Student: How does a small protein grip a surface that combines exposed hydrophobic helices with a strand edge offering backbone hydrogen bonds? My target is a short-chain dehydrogenase/reductase, FabG, from environmental samples.

Target sequence: MFVGFCSLLQEIKINDNGYIFLISSNVIKEPNAKLIISSAYRSAFSSVFKILSKEFAKRQISCINIAPGPINTDRTKELIDDVDAFTKTLPMKRLGKPQEIGDFVKSIVEHDIKYLSGAVINFDGANSNFVY

Starting binder sequence: GSSSSYRVYVATISAGGEEFRLIFIQKKSPDDDDDDDDEDEKSQVKAVLRLFASALREFLAAIEDDDDDDDEEIEILKSPIRRLISALEKLSN

Folding the sequences together gives this model.
């Protein structure tokens, strides 16, 4: 995956006109109590990320929160008992491809798209019922 | 795109079985021929992680100062937030 390979490069610099992407790693089918706890982690981190995006805007650093739906990875498939039955419940009838997220991030950066800062982008094949 | 290169850093935050990734990206300028000290770049990322932890600590303090401790919905939030703060502080050492 794009993220995993990039962590091995160890060349990091964050200055004006940079980007910070927040990506949560999974959509897991859990008992209700674990789903509430998972939502608590996601809500707290996403809320802080939004607040800090206003500070980073002063430095022209774009902060973009990508909220993926179910993505076709070995980890996701290990967590789902029946992948075929699960995908039939999805609006697009398939898992997302990891490369689609990577290409999206790359396109934003390569085309200098800065005005998405502060956005939460549901990258989920219309799976979420969230309107905003 | 053209043959642009990028500076990329990934901070992986794991807390309570959840995983979050912060991906820091800056396009290298054509006149960047010498890397500055790698510690400067790491220090900038660590400063951002400290800002996240600090903001979460303020949020946690606001909900902990409420003497209404019968609200189980708020109590469910406190432990995940503390674990997230701990994970961020560990990464920002």
């Amino acid at each position: 995956m794009f993220v995993g390979f990039c962590s091995l490069l160890q060349e990091i610099k964050i200055n004006d006109n940079g980007y910070i992407f927040l990506i949560s790693s999974n959509v897991i089918k859990e008992p209700n109590a674990k789903l509430i706890i998972s939502s608590a982690y996601r809500s707290a981190f996403s809320s802080v990320f939004k607040i800090l995006s206003k500070e980073f805007a002063k430095r022209q650093i774009s902060c973009i929160n990508i909220a993926p739906g179910p993505i076709n990875t070995d980890r996701t498939k290990e967590l789902i008992d029946d992948v075929d039955a699960f995908t039939k419940t999805l609006p697009m009838k398939r898992l997302g491809k990891p490369q689609e997220i990577g290409d999206f991030v790359k396109s934003i950066v390569e085309h200098d798209i800065k005005y998405l800062s502060g956005a939460v982008i549901n990258f989920d094949g219309a799976n979420s019922n969230f309107v905003y | 795109g053209s043959s642009s290169s990028y500076r990329v850093y990934v901070a992986t935050i794991s807390a309570g079985g959840e995983e979050f990734r912060l991906i820091f990206i800056q396009k290298k300028s054509p006149d960047d021929d010498d890397d500055d000290d790698d510690e400067d770049e790491k220090s900038q990322v660590k400063a951002v992680l400290r800002l996240f932890a600090s903001a979460l600590r303020e949020f946690l303090a606001a909900i902990e100062d409420d003497d209404d401790d019968d609200d189980e919905e708020i109590e469910i939030l406190k432990s995940p937030i503390r674990r997230l703060i701990s994970a961020l502080e560990k990464l920002s050492n």

Tutor: This binder pairs its second strand with the target's strand from Y19 to S25 and lays two helices around target Y41 and F45. All structures and outcomes here are computed predictions, untested by experiment.

Student: With the start as the running best, how does the binder's A15L+L84M variant fare?

Tutor: It is predicted to fare worse. Binder L15, on the first strand, adds target F45 to its contact with Y41, and M84, on the second helix, adds target A44. But binder E18 loses target Y41, so the longer side chains may crowd their neighbours.

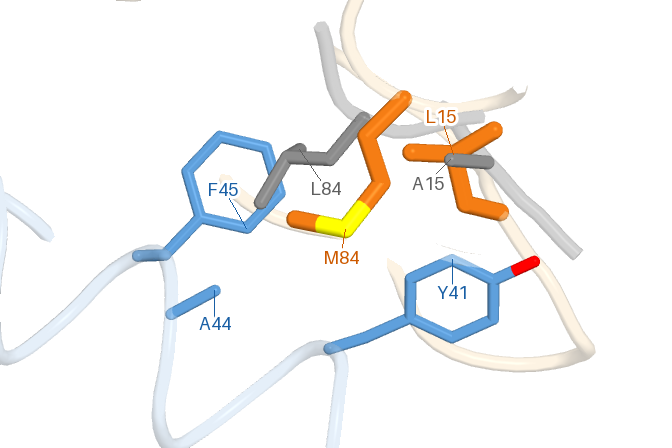
Binder edits A15L and L84M beside target Y41, A44 and F45, with old side chains gray, new ones orange and target residues blue. In every panel, a dashed line is a polar contact in that particular model; the text follows the consensus of the predictions, so the two can differ.

Student: Is L51I+I81W favourable or unfavourable for binding?

Tutor: Unfavourable, in the model. On the binder's first helix, I51 keeps target L52 and adds F5, L8, L9 and I12. Binder W81 reaches only target A44, as isoleucine did, while binder A15 and P80 lose contacts. The bulky tryptophan may be disruptive, though this trial cannot separate the edits.

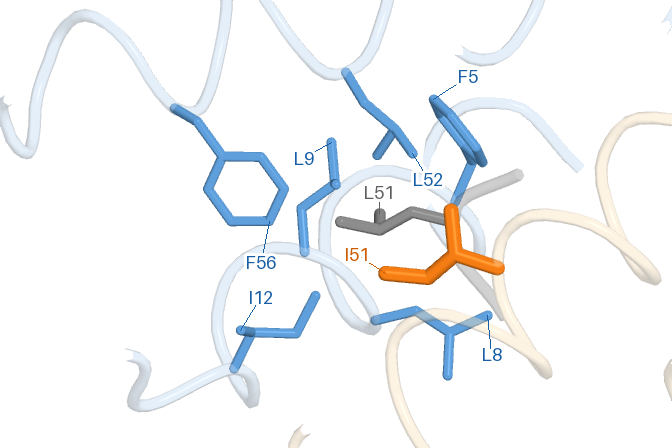
Binder edit L51I among target F5, L8, L9, I12 and L52.

Student: How would S3L+Q26I change engagement with the target?

Tutor: It is predicted to strengthen engagement, and becomes the running best. In the binder's opening loop, S3 has no steady contact, whereas leucine rests on target K106 and V109. On the second strand, I26 trades a hydrogen bond to target N15's backbone for packing against I14. Either could help by burying hydrophobic surface.

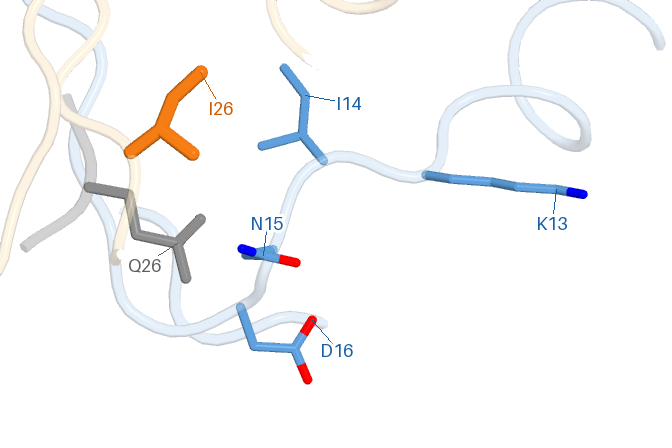
Binder edit Q26I near target K13, I14 and N15.

Student: Building on that, is E19D+R21M likely to strengthen binding?

Tutor: No, it is predicted to weaken it. Both binder positions keep their backbone pairing, with target S25 and I23. D19 gains a salt bridge to target R75 but loses another hydrogen bond to S25. Aspartate also suits strands poorly, which might contribute.

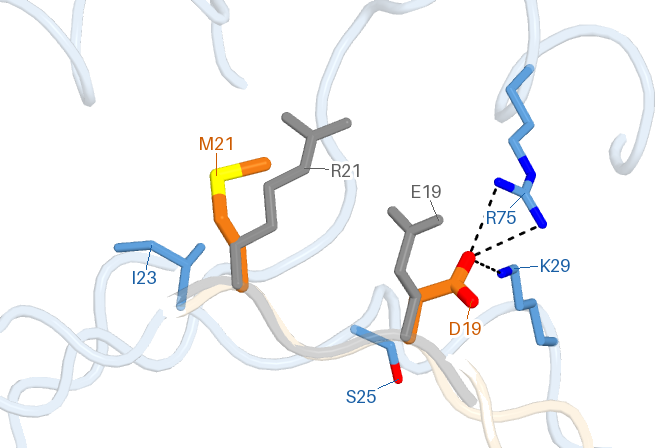
Binder edits E19D and R21M near target I23, S25 and R75.

Student: I'm worried E18Q+A55Y might wreck binding. Should I be?

Tutor: Yes, binding is predicted to worsen. Binder E18, on the second strand, has a hydrogen bond to target S38 and a salt bridge to R42. Uncharged glutamine loses both, though it hydrogen-bonds to R42. On the first helix, Y55 gives up target F5 and reaches I51 and L52. Lost charge or added bulk could be responsible.

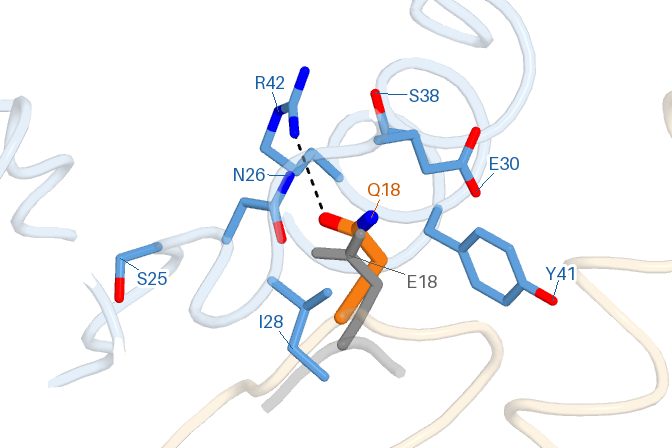
Binder edit E18Q beside target S38, Y41 and R42.

Student: How does S29Q+P80V stack up against the running best?

Tutor: Roughly level in the predictions, so it is not kept. Binder loop position 29 only grazes target N15 either way. On the second helix, valine covers target A40 and Y41 as proline does.

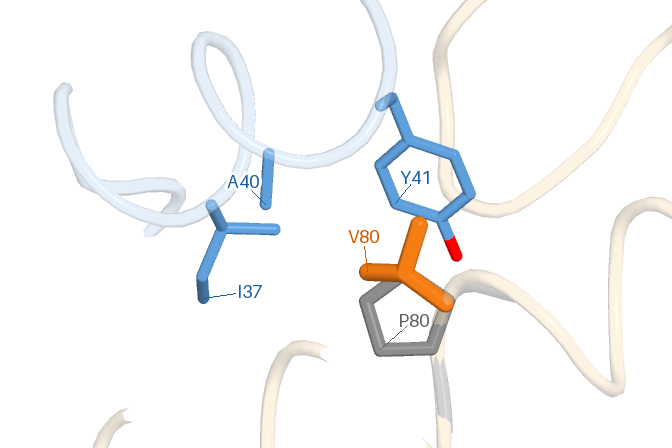
Binder edit P80V near target I37, A40 and Y41.

Student: How does A15R+F24A fare?

Tutor: Far worse, by prediction. Binder R15 still lies against target Y41. On the binder's pairing strand, however, F24 rests on target I20, which alanine scarcely reaches. Removing the ring plausibly leaves a cavity, although the arginine may share the blame.

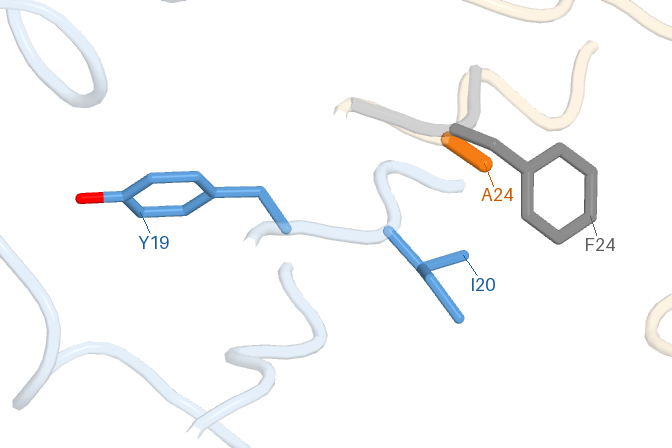
Binder edit F24A beside target Y19 and I20.

Student: Would you call L22V+P80A favourable or unfavourable?

Tutor: Favourable in the model, and it becomes the running best. Binder V22, on the pairing strand, keeps target F45 but releases L22 and F49. Binder A80 keeps target A40 and Y41, while nearby I76 and I81 gain target I37 and A44. Valine suits strands and alanine suits helices, so a better-settled backbone may explain the gain.

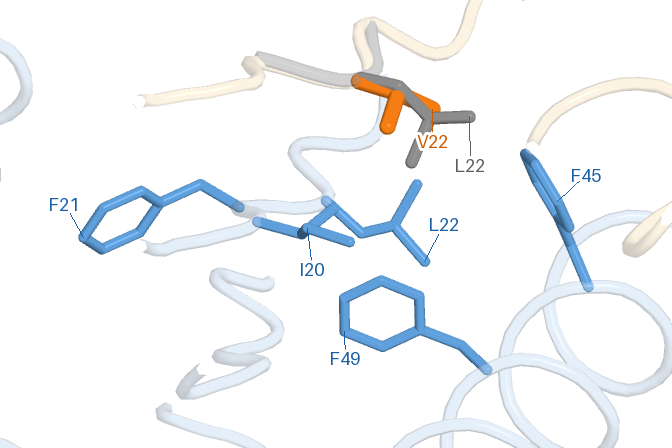
Binder edit L22V near target L22, F45 and F49.

Student: From there, how would F59Y+L84V change engagement?

Tutor: It is expected to weaken engagement. On the binder's first helix, Y59 adds target S47 to A44, and on the second, V84 adds target F45 to Y41. Yet binder I13 loses target F45, and E18 loses its hydrogen bond to target S38. Those losses may outweigh the gains.

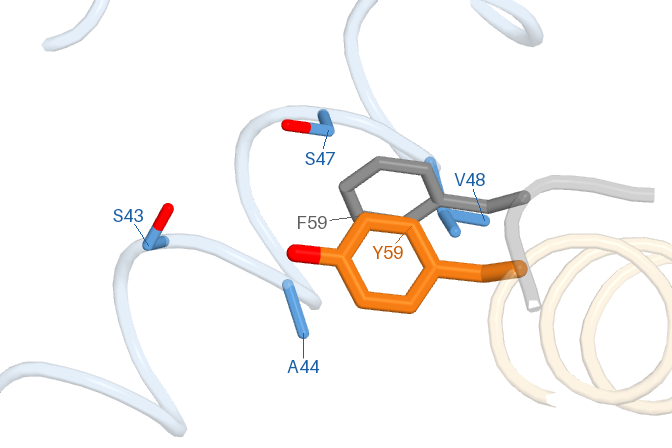
Binder edit F59Y beside target A44, S47 and V48.

Student: Is G16D+A55I likely to strengthen binding?

Tutor: No, the model has it weakening. Binder G16, in the turn between strands, hardly meets target Y41, whereas aspartate hydrogen-bonds to it and touches I37. Binder I55 adds target I51 and L52, but E18 loses its salt bridge to target R42. The turn may need glycine's flexibility, or position 55 may lack room.

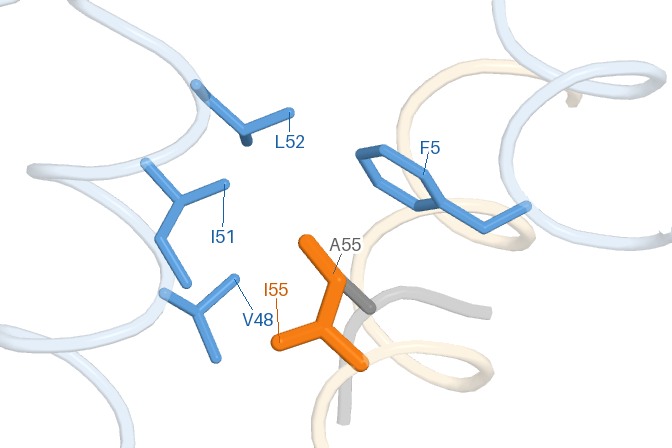
Binder edit A55I among target F5, V48, I51 and L52.

Student: Should I worry that F52M+R83K might wreck binding?

Tutor: No, predicted binding barely moves. On the binder's first helix, flexible M52 keeps phenylalanine's contacts with target F45, F49 and L52 and adds V48. On the second, K83 still lies against target Y41 without arginine's hydrogen bond, which therefore looks dispensable. The running best stays.

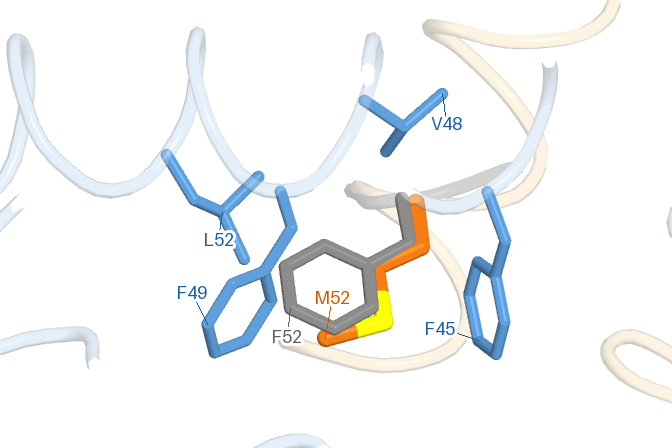
Binder edit F52M among target F45, V48, F49 and L52.

Student: How does E18D+A55I stack up?

Tutor: Behind the running best, by prediction. Binder D18 keeps the hydrogen bond to target S38 but loses the salt bridge to R42, presumably being too short. Binder I55 again adds target I51 and L52. Every enlargement at 55 so far accompanies a setback, though always with another edit.

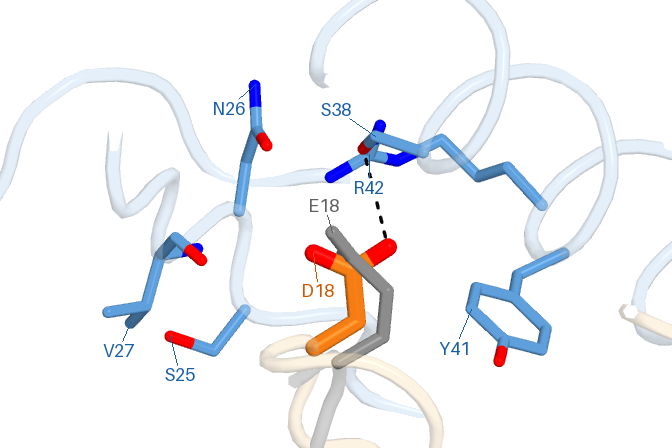
Binder edit E18D beside target S38, Y41 and R42.

Student: Briefly, how does A15D+F52W fare?

Tutor: It is predicted to fare worse. Binder D15 replaces packing on target Y41 with a hydrogen bond. Binder W52 bonds to target F45's backbone and gains V48 but loses L52, while binder I13 and V22 lose target F45. New polar bonds may not repay disturbed hydrophobic packing.

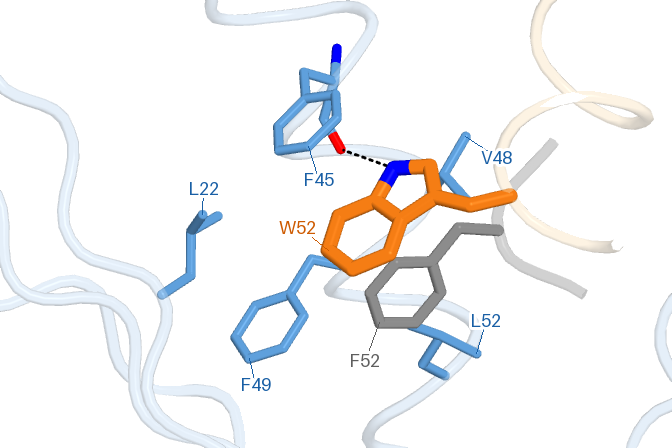
Binder edit F52W near target F45, V48, F49 and L52.

Student: Is L51F+F52L favourable or unfavourable?

Tutor: Neither; it looks neutral in the model and is not kept. Binder F51 holds target F5, L8, L9 and L52, exchanging F56 for I51. Binder L52 exchanges target F49 for V48. This oily patch seems to accept either arrangement. Binder E18 also loses its salt bridge to target R42, so that bridge may not be essential.

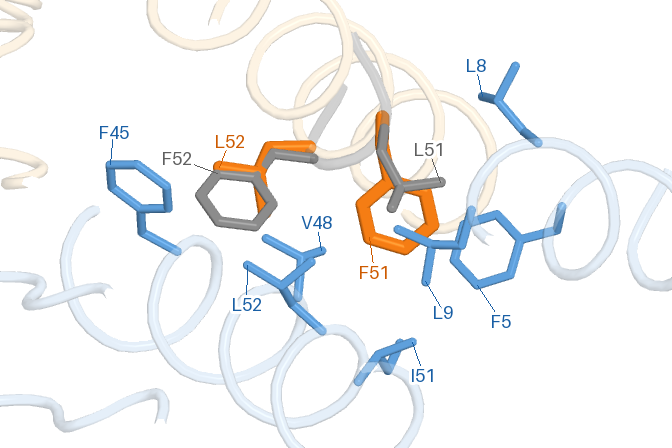
Binder edits L51F and F52L near target F5, L8, L9, F45, V48 and L52.

Student: How would G1E+V48I change engagement?

Tutor: Predicted engagement is about unchanged, so the running best stands. At the binder's tip, G1 makes backbone hydrogen bonds to target E110 and D112, while glutamate merely brushes E110, at little apparent cost. On the first helix, I48 meets target I12 and F56 just as valine does.

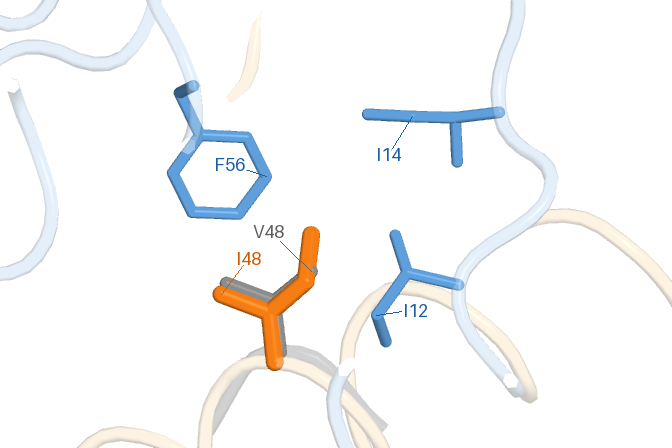
Binder edit V48I near target I12, I14 and F56.

Student: Is A15L+Q44G likely to strengthen binding?

Tutor: No, it is predicted to be neutral and is not carried forward. Binder L15 touches target Y41, as alanine does. On the first helix, Q44 hydrogen-bonds to target K13's backbone and leans on K13 and I14, which glycine only skims. That anchor seems optional, and leucine at 15 is not always costly.

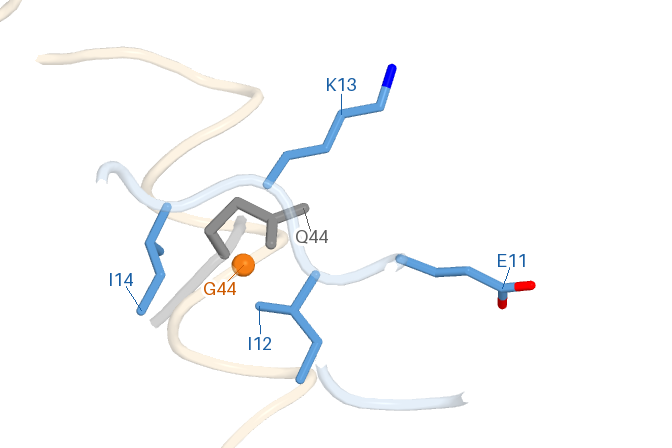
Binder edit Q44G near target I12, K13 and I14.

Student: I'm worried F24L+R83F might wreck binding. Should I be?

Tutor: Yes, predicted binding is far worse. Binder L24 still touches target I20, and F83 touches target Y41 without the hydrogen bond, while binder V48 loses target I12 and F56. These changes hardly explain so large a drop. Both replacements of F24 accompany steep falls, suggesting its ring matters, though neither is isolated.

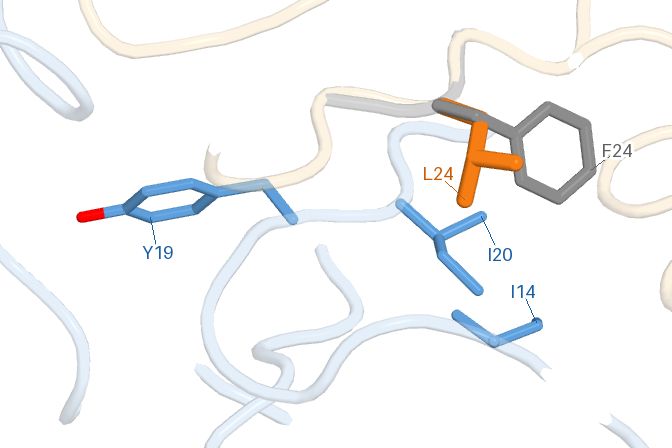
Binder edit F24L near target I14, Y19 and I20.

Student: How does F20V+K27H stack up?

Tutor: Behind, in the predictions. On the binder's pairing strand, F20 spans target L22, S24, Y41, R42 and F45, whereas valine reaches only L22 and F45. Binder H27 keeps the backbone bond to target N15 and adds N17. Binder E18 also loses target S38, so the missing ring seems the likelier cause.

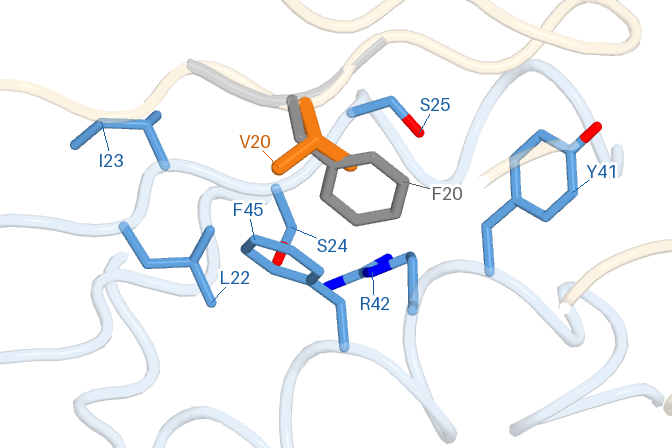
Binder edit F20V among target L22, S24, Y41, R42 and F45.

Student: How does Q44A+A47V fare against the running best?

Tutor: It is predicted to fare worse. Binder A44 keeps target K13 and I14 but loses the hydrogen bond. Binder A47 only grazes target I12, while valine meets L8 and E11. Since the variant with glycine at 44 is tolerated, I suspect the valine, whose branching suits helices poorly.

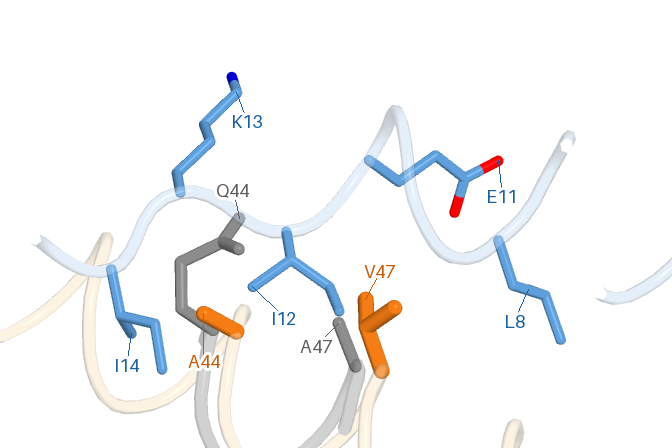
Binder edits Q44A and A47V near target L8, E11, K13 and I14.

Student: Which design is best overall?

Tutor: The one carrying S3L+Q26I+L22V+P80A. It is predicted to be far better than the start, with a confidently modelled interface.

Final binder sequence: GSLSSYRVYVATISAGGEEFRVIFIIKKSPDDDDDDDDEDEKSQVKAVLRLFASALREFLAAIEDDDDDDDEEIEILKSAIRRLISALEKLSN

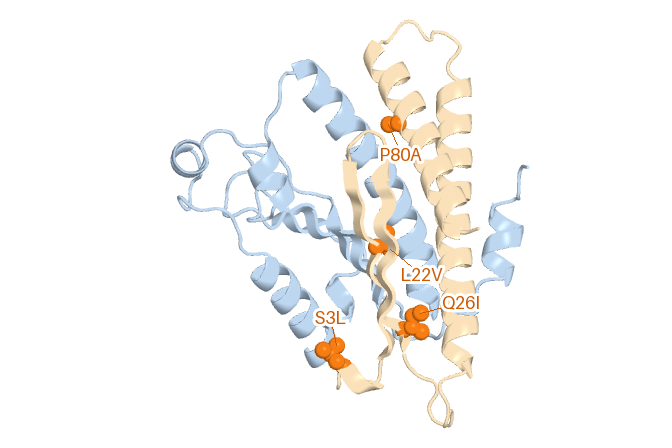
The final complex, with the target pale blue, the binder pale orange and side chains that differ from the start as orange spheres.

Student: What does this target want from a binder?

Tutor: Paired edits leave individual credit uncertain, but the predictions favor a strand paired along target Y19 to S25, with binder F20 reaching toward target Y41 and F45, F24 on target I20, and E18 near target S38 and R42. They favor hydrophobic side chains at binder 3 and 26, and compact ones at 22 and 80.

Binder 48, 51 and 52 cover the target's oily helices and accept some hydrophobic substitutions, while 83 beside target Y41 takes arginine or lysine. The predictions argue against shrinking binder F20 or F24, enlarging A47 or A55, placing tryptophan at 52 or 81, and putting charge at 15 or 16. Extra contacts often accompany weaker predicted binding, so a side chain should fit without displacing its neighbours.